Client: What surface does this antibody Fv cover on its target, large ribosomal subunit protein bL17c?

Target: MIDNGGRFFAMKHGRKIHRLSRPADQRRALLRGLTTQLLKHGRIKTTRAKASAMRKYVDKMITLAKEGSLHKRRQALGFIYEKQIVHALFAEVPERYGDRNGGYTRIIRTLPRRGDNAPMAYIELV

Starting Fv: VH: QVQLVQSGAEVKKPGASVKVSCKASGYTFTGYFINWVRQAPRQGLEWMGMINPDSGRTRYAQKFKDRVTMTRDTSTSTVYMELSSLRSEDTAVYYCARPGGLSVLDHRLAYWGQGTLVTVSS VL: DIVMTQTPLSLSVTPGQPASISCRSSESDVDEDSSLFAYWYLHKPGQPPQLLIYLLSNRASGVPDRFSGSGSGTDFTLKISRVEAEDVGVYYCMQKRKYLSTFGGGTKVEIK

Predicted starting complex, target first:
């Protein structure tokens, strides 16, 4: 299924691949914030586009924590806004996800947002 | 509603073994570690160990490492704690417990079972 | 394993007055990422233990704001700004170190 409704987007599985309508530096800051909030709360509600875009960054942070070196911790500190979250992540992940290769998040569709009908979802840690 | 329901009270003789069950409901069983904690009469709480129900991997407190075995059955959403070579000082209430949420800020031991009294007497 | 030393062993408090409970860890020489994951529990007779404070200073859901946790290094403190009748019971600190947990010996809190 292909939808080519805009020159700046490609369709994948019936959905546009979003750059979240932001310049690259603003998009990175948004994804850092969403990743921090997901790790902090375990489950957040956001648009489906944001949930899809953030997955790879969450997976990367969890992968860094599985490896667990000081170098990997410094990389996580450079991305996640709250130091306490990084320290908790590195303490929890090796046991929680040691036997899992990827798939650390689950996206659960919800009703569209009322005002603009935006597709919404929960994203949660597995 | 998160529930951890444990098996009933047991009376054992020294040298025997006991196996306490903890049946989970109201959540995704494999998503949360199950911890075991005991309290002997007029004593404090004592952490025994934990199991990852997804992988079956365990960690045990050093004191119990040679005598405790924790297992799970994902088809019944049940965790088991078996303590062998029982002594009178193993008389205690045994609890299972899980974290409060999915956050990396782990709400360790937030939901508790009702407790299982194990009495070891000759 | 870590040994947690908890003081006092018991505490008798006039209603409405503050209370403070201390806990000290026999810290091992391991990495920094496992230090200071401290928790506080209240165990009332006939009930399972109740989580009050997790990760040093965070209140668990439904816990009144008169409870606060703090600490640094190997020393942790639970404070109750105004003790009430429902606060009676035995308080335990706990430290998580990587995947291992250790409880303190407990502090019995009573109302005068």
């Amino acid at each position: 299924m292909i939808d080519n409704g805009g020159r700046f987007f490609a369709m994948k599985h019936g959905r546009k691949i979003h750059r979240l309508s932001r310049p690259a530096d603003q998009r990175r800051a948004l994804l850092r914030g969403l990743t921090t909030q997901l790790l902090k709360h375990g489950r957040i509600k956001t648009t489906r586009a944001k949930a899809s875009a953030m997955r790879k960054y969450v997976d990367k942070m969890i992968t860094l924590a599985k490896e667990g070196s000081l170098h990997k911790r410094r990389q996580a500190l450079g991305f996640i806004y709250e130091k306490q979250i990084v320290h908790a992540l590195f303490a929890e992940v090796p046991e929680r996800y040691g036997d899992r290769n990827g798939g650390y998040t689950r996206i659960i569709r919800t009703l569209p947002r009322r005002g603009d009908n935006a597709p919404m979802a929960y994203i949660e840690l597995v | 509603q998160v529930q951890l329901v444990q098996s009933g009270a047991e009376v054992k003789k020294p040298g025997a073994s006991v196996k306490v069950s903890c049946k989970a409901s109201g959540y995704t069983f494999t998503g949360y570690f199950i911890n075991w904690v005991r309290q002997a009469p007029r004593q404090g709480l004592e952490w025994m160990g934990m199991i990852n129900p997804d992988s079956g991997r365990t960690r045990y407190a050093q004191k119990f490492k040679d005598r405790v075995t924790m297992t799970r059955d994902t088809s019944t959403s049940t965790v088991y704690m078996e303590l062998s070579s029982l002594r009178s000082e193993d008389t205690a209430v045994y609890y299972c417990a899980r974290p409060g949420g999915l956050s990396v800020l782990d709400h360790r031991l937030a939901y508790w079972g009702q407790g299982t009294l194990v009495t070891v007497s000759s | 394993d870590i040994v947690m030393t908890q003081t006092p062993l018991s505490l008798s408090v006039t209603p409405g007055q503050p209370a403070s409970i201390s806990c000290r860890s026999s810290e091992s020489d391991v990495d920094e990422d496992s230090s200071l994951f401290a928790y506080w529990y209240l165990h009332k007779p006939g009930q399972p233990p109740q989580l009050l404070i997790y990760l040093l200073s965070n209140r668990a859901s439904g816990v009144p704001d008169r409870f606060s946790g703090s600490g640094s290094g190997t020393d942790f403190t639970l404070k109750i700004s105004r003790v009430e009748a429902e606060d009676v019971g035995v308080y335990y600190c706990m430290q998580k170190r990587k995947y291992l947990s250790t409880f303190g010996g407990g502090t019995k809190v009573e109302i005068k």

Consultant: It covers a largely helical surface with adjoining loops and strand, where hydrophobic side chains lie beside charged ones. Binder residues carry H: or L: for the heavy or light chain, target residues have no prefix, and numbering is sequential along each chain. Every structure, and every gain, loss or lack of change, is computed rather than measured.

Client: The starting design is our reference. What do H:Leu102Asp and H:Leu105Tyr, both in CDR-H3, do?

Consultant: They are expected to hurt badly. H:Leu102 rests against Gly42 and Glu124, and H:Leu105 against Gln84 and Ile85. The variant has no reliable pose, but an aspartate near Glu124 plausibly suffers charge repulsion.

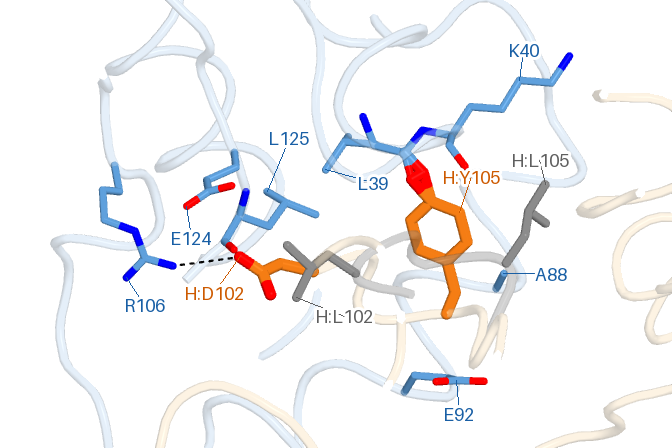
H:Leu102Asp and H:Leu105Tyr, old side chains gray and new ones orange, with target residues including Lys40, Ala88 and Glu124 in blue. In every panel, a dashed line is a polar contact in that particular model; the text counts only contacts that most of the models share.

Client: What about H:Ser103Gln with L:Asp33Tyr?

Consultant: This pair is expected to hurt greatly. H:Ser103 hydrogen-bonds to the Lys40 backbone and touches His41; the longer glutamine touches both but loses the bond. L:Asp33 only grazes Arg73 and His87, and its replacement finds no lasting partner. New contacts between L:Tyr99 and Glu92 apparently cannot compensate.

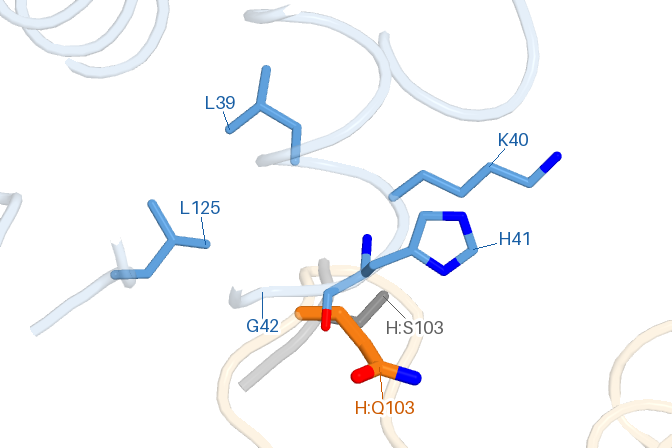
H:Ser103Gln with target Lys40, His41 and Gly42.

Client: And H:Ser103Asn with H:Val104Trp?

Consultant: Expect them to hurt severely. H:Val104 makes a backbone-to-backbone hydrogen bond with Leu39 and nestles among Leu39, Ala88 and Leu89. Tryptophan may be too bulky there, though the variant cannot be placed with confidence.

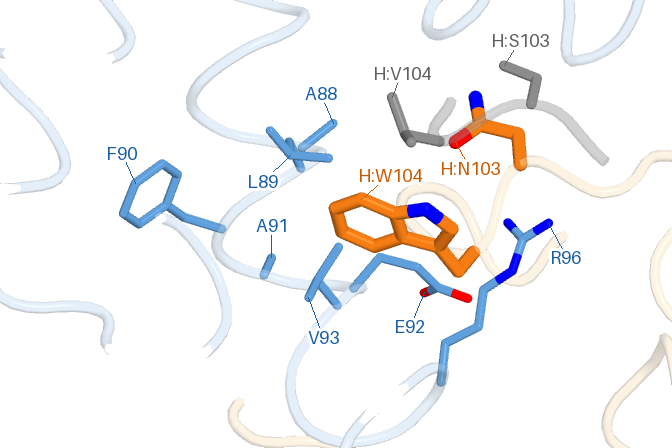
H:Ser103Asn and H:Val104Trp laid onto the reference pose, with target Ala88, Leu89 and Arg96.

Client: How does the trial of H:Asn52Lys and H:Ser103Tyr fare?

Consultant: It is expected to hurt a great deal. H:Asn52, in CDR-H2, brushes Glu95 and Arg96. Lysine might repel that arginine, and tyrosine might not fit the serine's space, but no dependable pose shows either effect.

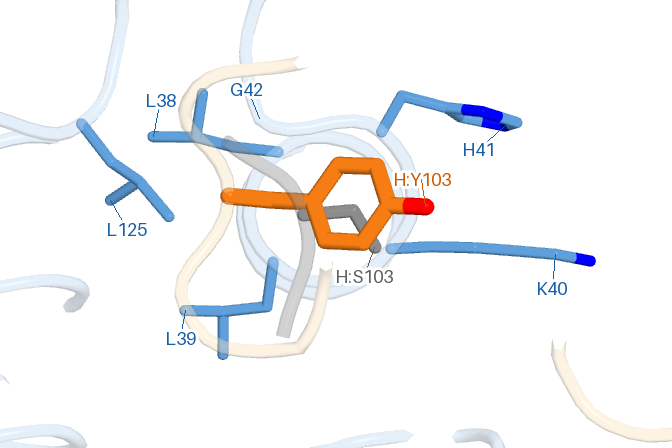
H:Ser103Tyr with target Leu39, Lys40 and His41.

Client: Suppose H:Ser103Tyr comes with H:Arg57Tyr and L:Asp33Tyr?

Consultant: That is also expected to hurt heavily. Besides replacing the serine, it removes the charge behind H:Arg57's salt bridges to Glu95 and Asp99. Where the tyrosines would sit is uncertain.

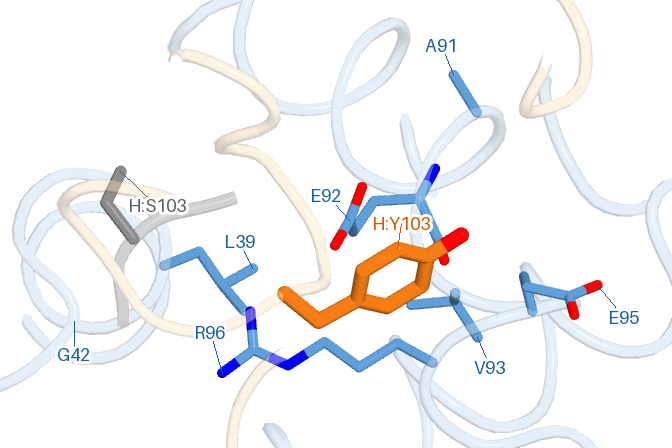
H:Ser103Tyr laid onto the reference pose, with target Leu39, Glu92 and Arg96.

Client: What happens with H:Gly31Asp and H:Leu102Thr?

Consultant: These swaps are expected to help, and both enter the reference. In CDR-H1, where glycine has no steady contact, aspartate forms a salt bridge with Arg106 and touches Val126, despite the like charge of Glu124 nearby. H:Thr102 keeps the backbone bond to Arg96, lies against Leu125, and offers its hydroxyl to the backbones of Gly42 and Leu125. The H:Ser103 backbone also gains a bond to Arg96. Either swap could supply the benefit.

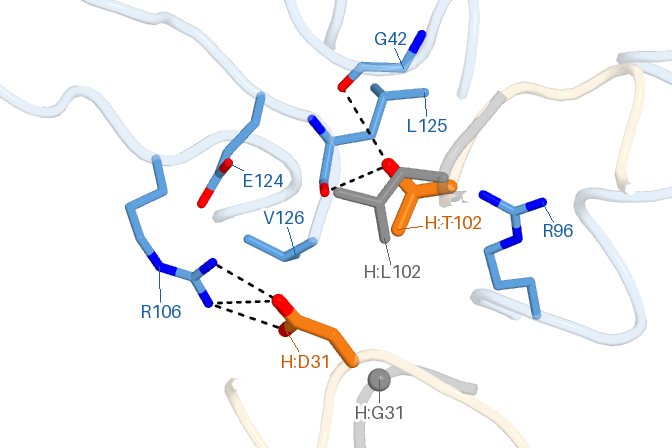
H:Gly31Asp and H:Leu102Thr with target Gly42, Arg106, Leu125 and Val126.

Client: How about H:Val104Leu and H:Arg108Tyr?

Consultant: They are expected to hurt. Leucine keeps the backbone bond to Leu39 and still meets Leu89, but trades packing against Leu39 and Ala88 for Arg96 and Leu125, while H:Leu105 picks up Ala88. Valine may fit better, although H:108, which holds no target contact in either form, could matter indirectly.

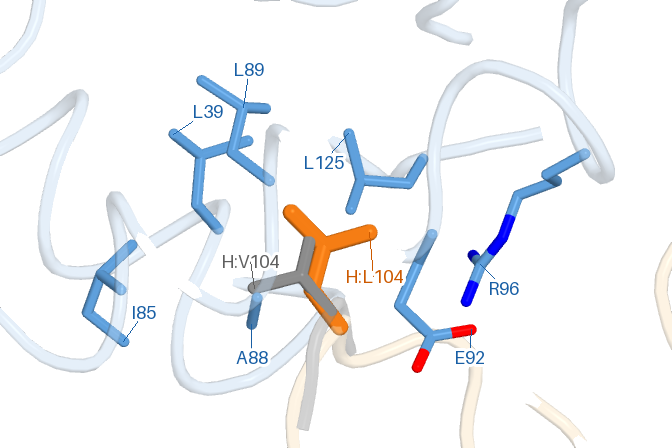
H:Val104Leu with target Leu39, Ala88, Leu89 and Leu125.

Client: What of H:Asn52Tyr, L:Glu32Asn and L:Lys96His?

Consultant: Together they are expected to hurt sharply. In this reference, H:Asn52 hydrogen-bonds to the Arg96 backbone, L:Glu32 hydrogen-bonds to His87, and L:Lys96 pairs with Glu92. Tyrosine merely leans on Arg96, and the other two replacements hardly reach their partners. Those losses probably outweigh a new bond from H:His107 to Glu92.

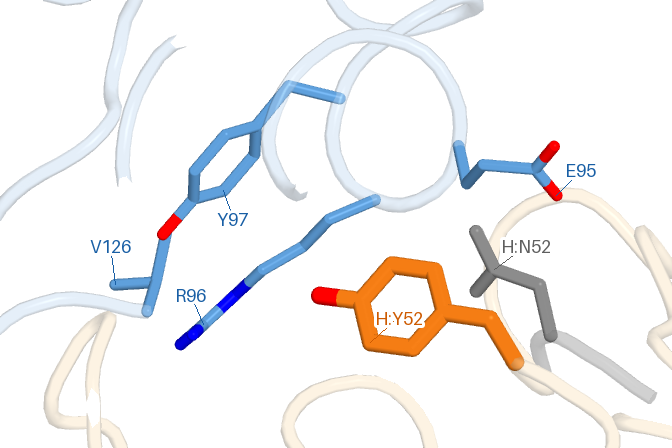
H:Asn52Tyr with target Glu95 and Arg96.

Client: And H:Asn52Gln with H:Thr102Asp?

Consultant: This trial is expected to hurt badly. No trustworthy pose emerges. Glutamine may overshoot asparagine's bond to Arg96, while aspartate removes the hydroxyl serving Gly42 and Leu125 and again risks repelling Glu124.

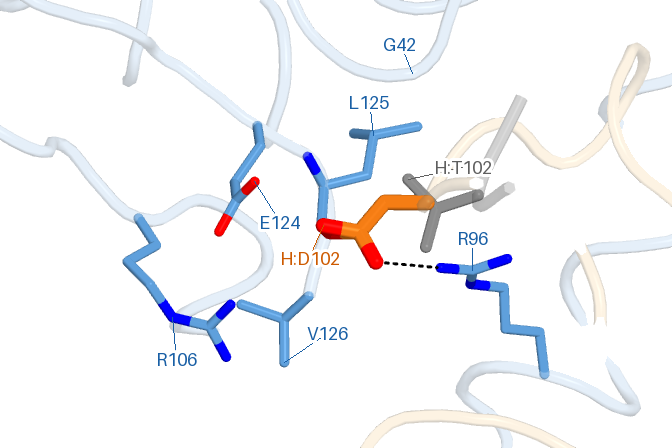
H:Thr102Asp with target Gly42, Glu124 and Leu125.

Client: What do H:Thr28Ile and H:His107Thr do?

Consultant: They are expected to help, so the reference takes both. Isoleucine sits against Arg106 just as threonine does, and neither residue at H:107 steadily touches the target. The contacts do not explain the gain.

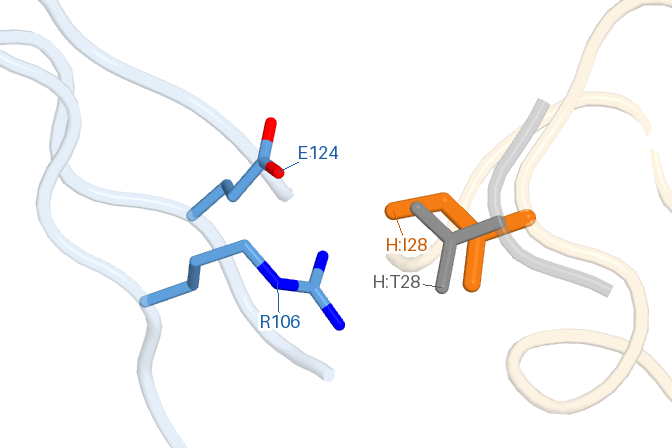
H:Thr28Ile with target Arg106 and Glu124.

Client: What if H:Ile28Thr accompanies H:Ser103Leu and H:Val104Met?

Consultant: Expect that to hurt greatly. The variant lacks a convincing pose. Leucine cannot reproduce serine's side-chain bond to Lys40, and methionine may be too long for valine's niche; the reversal beside Arg106 cannot be judged separately.

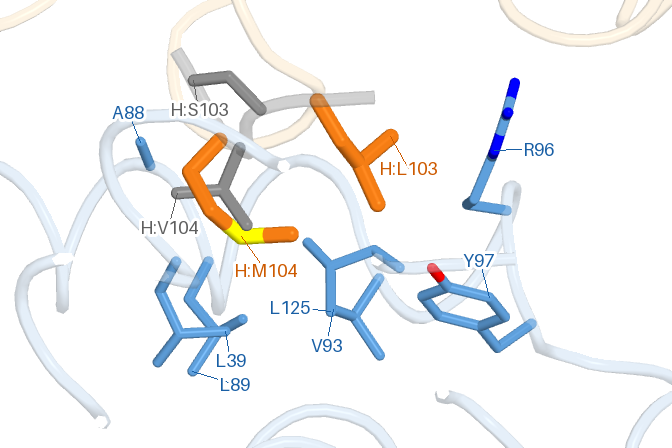
H:Ser103Leu and H:Val104Met with target Leu39, Ala88 and Leu89.

Client: How do H:Phe33Arg, H:Ser103Glu and L:Tyr99Leu fare?

Consultant: They are expected to hurt severely. Phenylalanine lies against Glu95 and Arg96; arginine pairs with the former but brings like charge near the latter. H:Glu103 loses serine's hydrogen bonds, while L:Leu99 retains Glu95 and adds Glu92. The binder shifts, giving up contacts that include H:Asp54's salt bridge to Arg100.

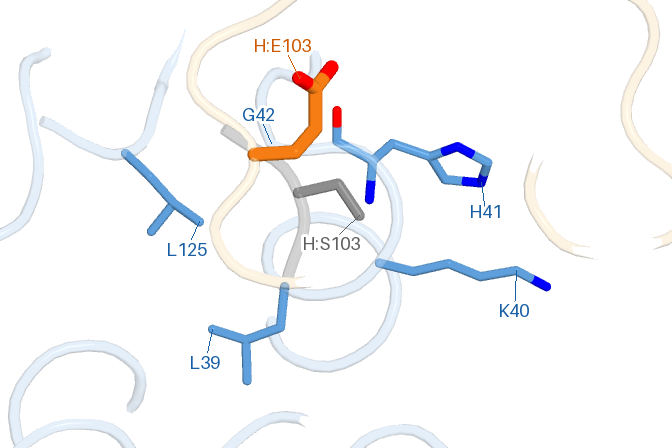
H:Ser103Glu with target Lys40, His41 and Gly42.

Client: And H:Phe33Ile, L:Phe37Leu and L:Tyr99Trp?

Consultant: This set is expected to help and becomes the reference. H:Ile33 keeps Glu95 but leaves Arg96, L:Leu37 gives up Ala91, and tryptophan in CDR-L3 covers Glu95 as tyrosine does. H:Asn52 gains a hydrogen bond to the Glu95 backbone. Perhaps the residues around Glu95 settle better, but no single swap can take credit.

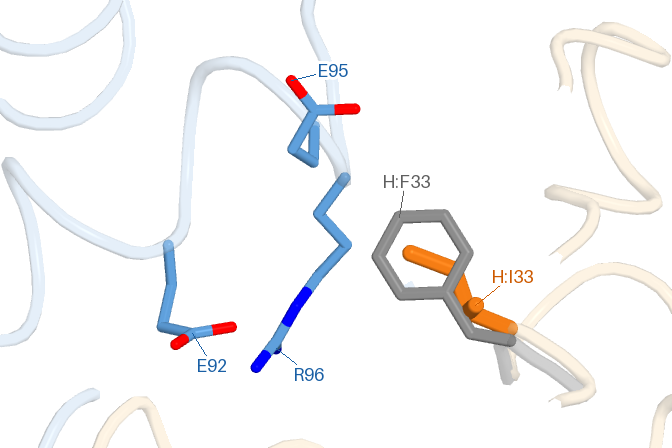
H:Phe33Ile with target Glu92, Glu95 and Arg96.

Client: What about H:Asp31Leu, H:Thr102Ile and L:Asp31Asn?

Consultant: The combination is expected to hurt a great deal. H:Leu31 still touches Val126 but forfeits the Arg106 salt bridge. H:Ile102 branches like threonine, yet lacks the hydroxyl for Gly42 and Leu125. L:31 makes no stable contact either way, so the lost polar bonds are the likelier cause.

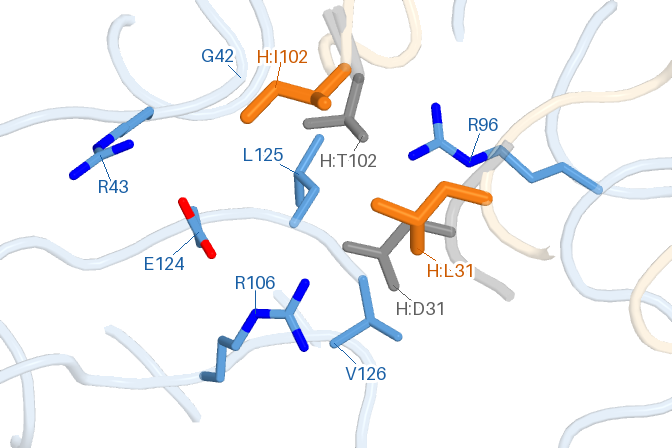
H:Asp31Leu and H:Thr102Ile with target Gly42, Arg106, Leu125 and Val126.

Client: And H:Arg59Lys with H:Thr102Leu?

Consultant: These are expected to hurt. Lysine touches Glu95 without arginine's salt bridge. Leucine contacts Gly42, Glu124 and Leu125 without threonine's side-chain hydrogen bonds. Packing seems a poor substitute in at least one place.

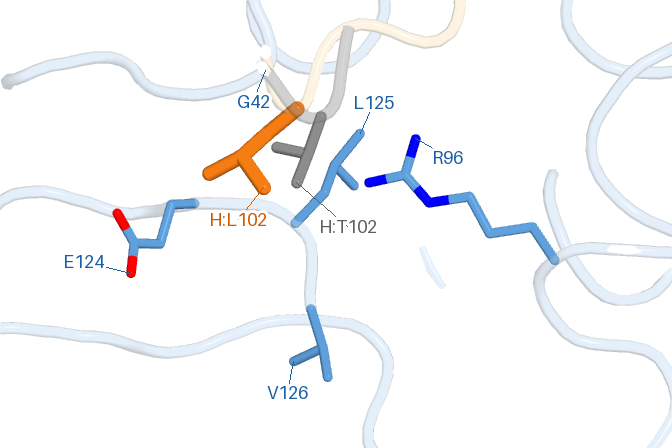
H:Thr102Leu with target Gly42, Glu124 and Leu125.

Client: Which design is best overall?

Consultant: The one carrying H:Thr28Ile, H:Gly31Asp, H:Phe33Ile, H:Leu102Thr, H:His107Thr, L:Phe37Leu and L:Tyr99Trp. It is predicted to be far better than the start, with a confidently modelled interface.

Its sequence: VH: QVQLVQSGAEVKKPGASVKVSCKASGYIFTDYIINWVRQAPRQGLEWMGMINPDSGRTRYAQKFKDRVTMTRDTSTSTVYMELSSLRSEDTAVYYCARPGGTSVLDTRLAYWGQGTLVTVSS VL: DIVMTQTPLSLSVTPGQPASISCRSSESDVDEDSSLLAYWYLHKPGQPPQLLIYLLSNRASGVPDRFSGSGSGTDFTLKISRVEAEDVGVYYCMQKRKWLSTFGGGTKVEIK

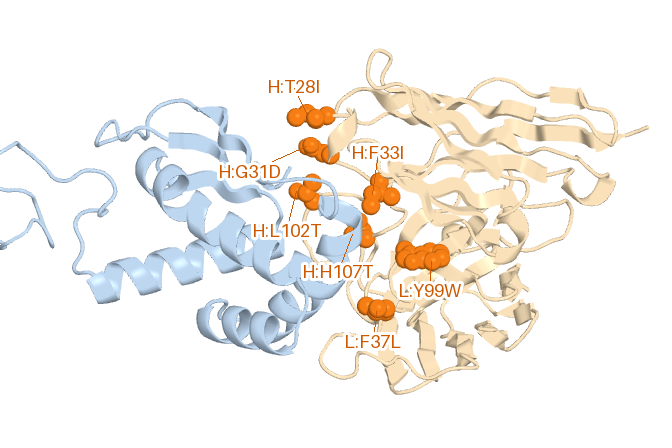
The final complex, target pale blue and binder pale orange, with side chains that differ from the start as orange spheres.

Client: So what does this target want from a binder?

Consultant: The predictions favor small CDR-H3 side chains close to the target's backbone: threonine at H:102 bonding to Gly42 and Leu125, serine at H:103 bonding to Lys40, and valine at H:104 among Leu39, Ile85, Ala88 and Leu89.

Around these, they favor complementary charges: H:Asp31 with Arg106, H:Asp54 with Arg100, H:Arg57 with Asp99, H:Arg59 with Glu95, and L:Lys96 with Glu92. H:Asn52 bonds to the backbone of Glu95 and Arg96, while H:Ile33 and L:Trp99 give Glu95 nonpolar packing.

They disfavor larger residues at H:52, H:103 and H:104, aspartate at H:102, and trading polar bonds for packing alone. Since every trial combines swaps, each preference remains an inference.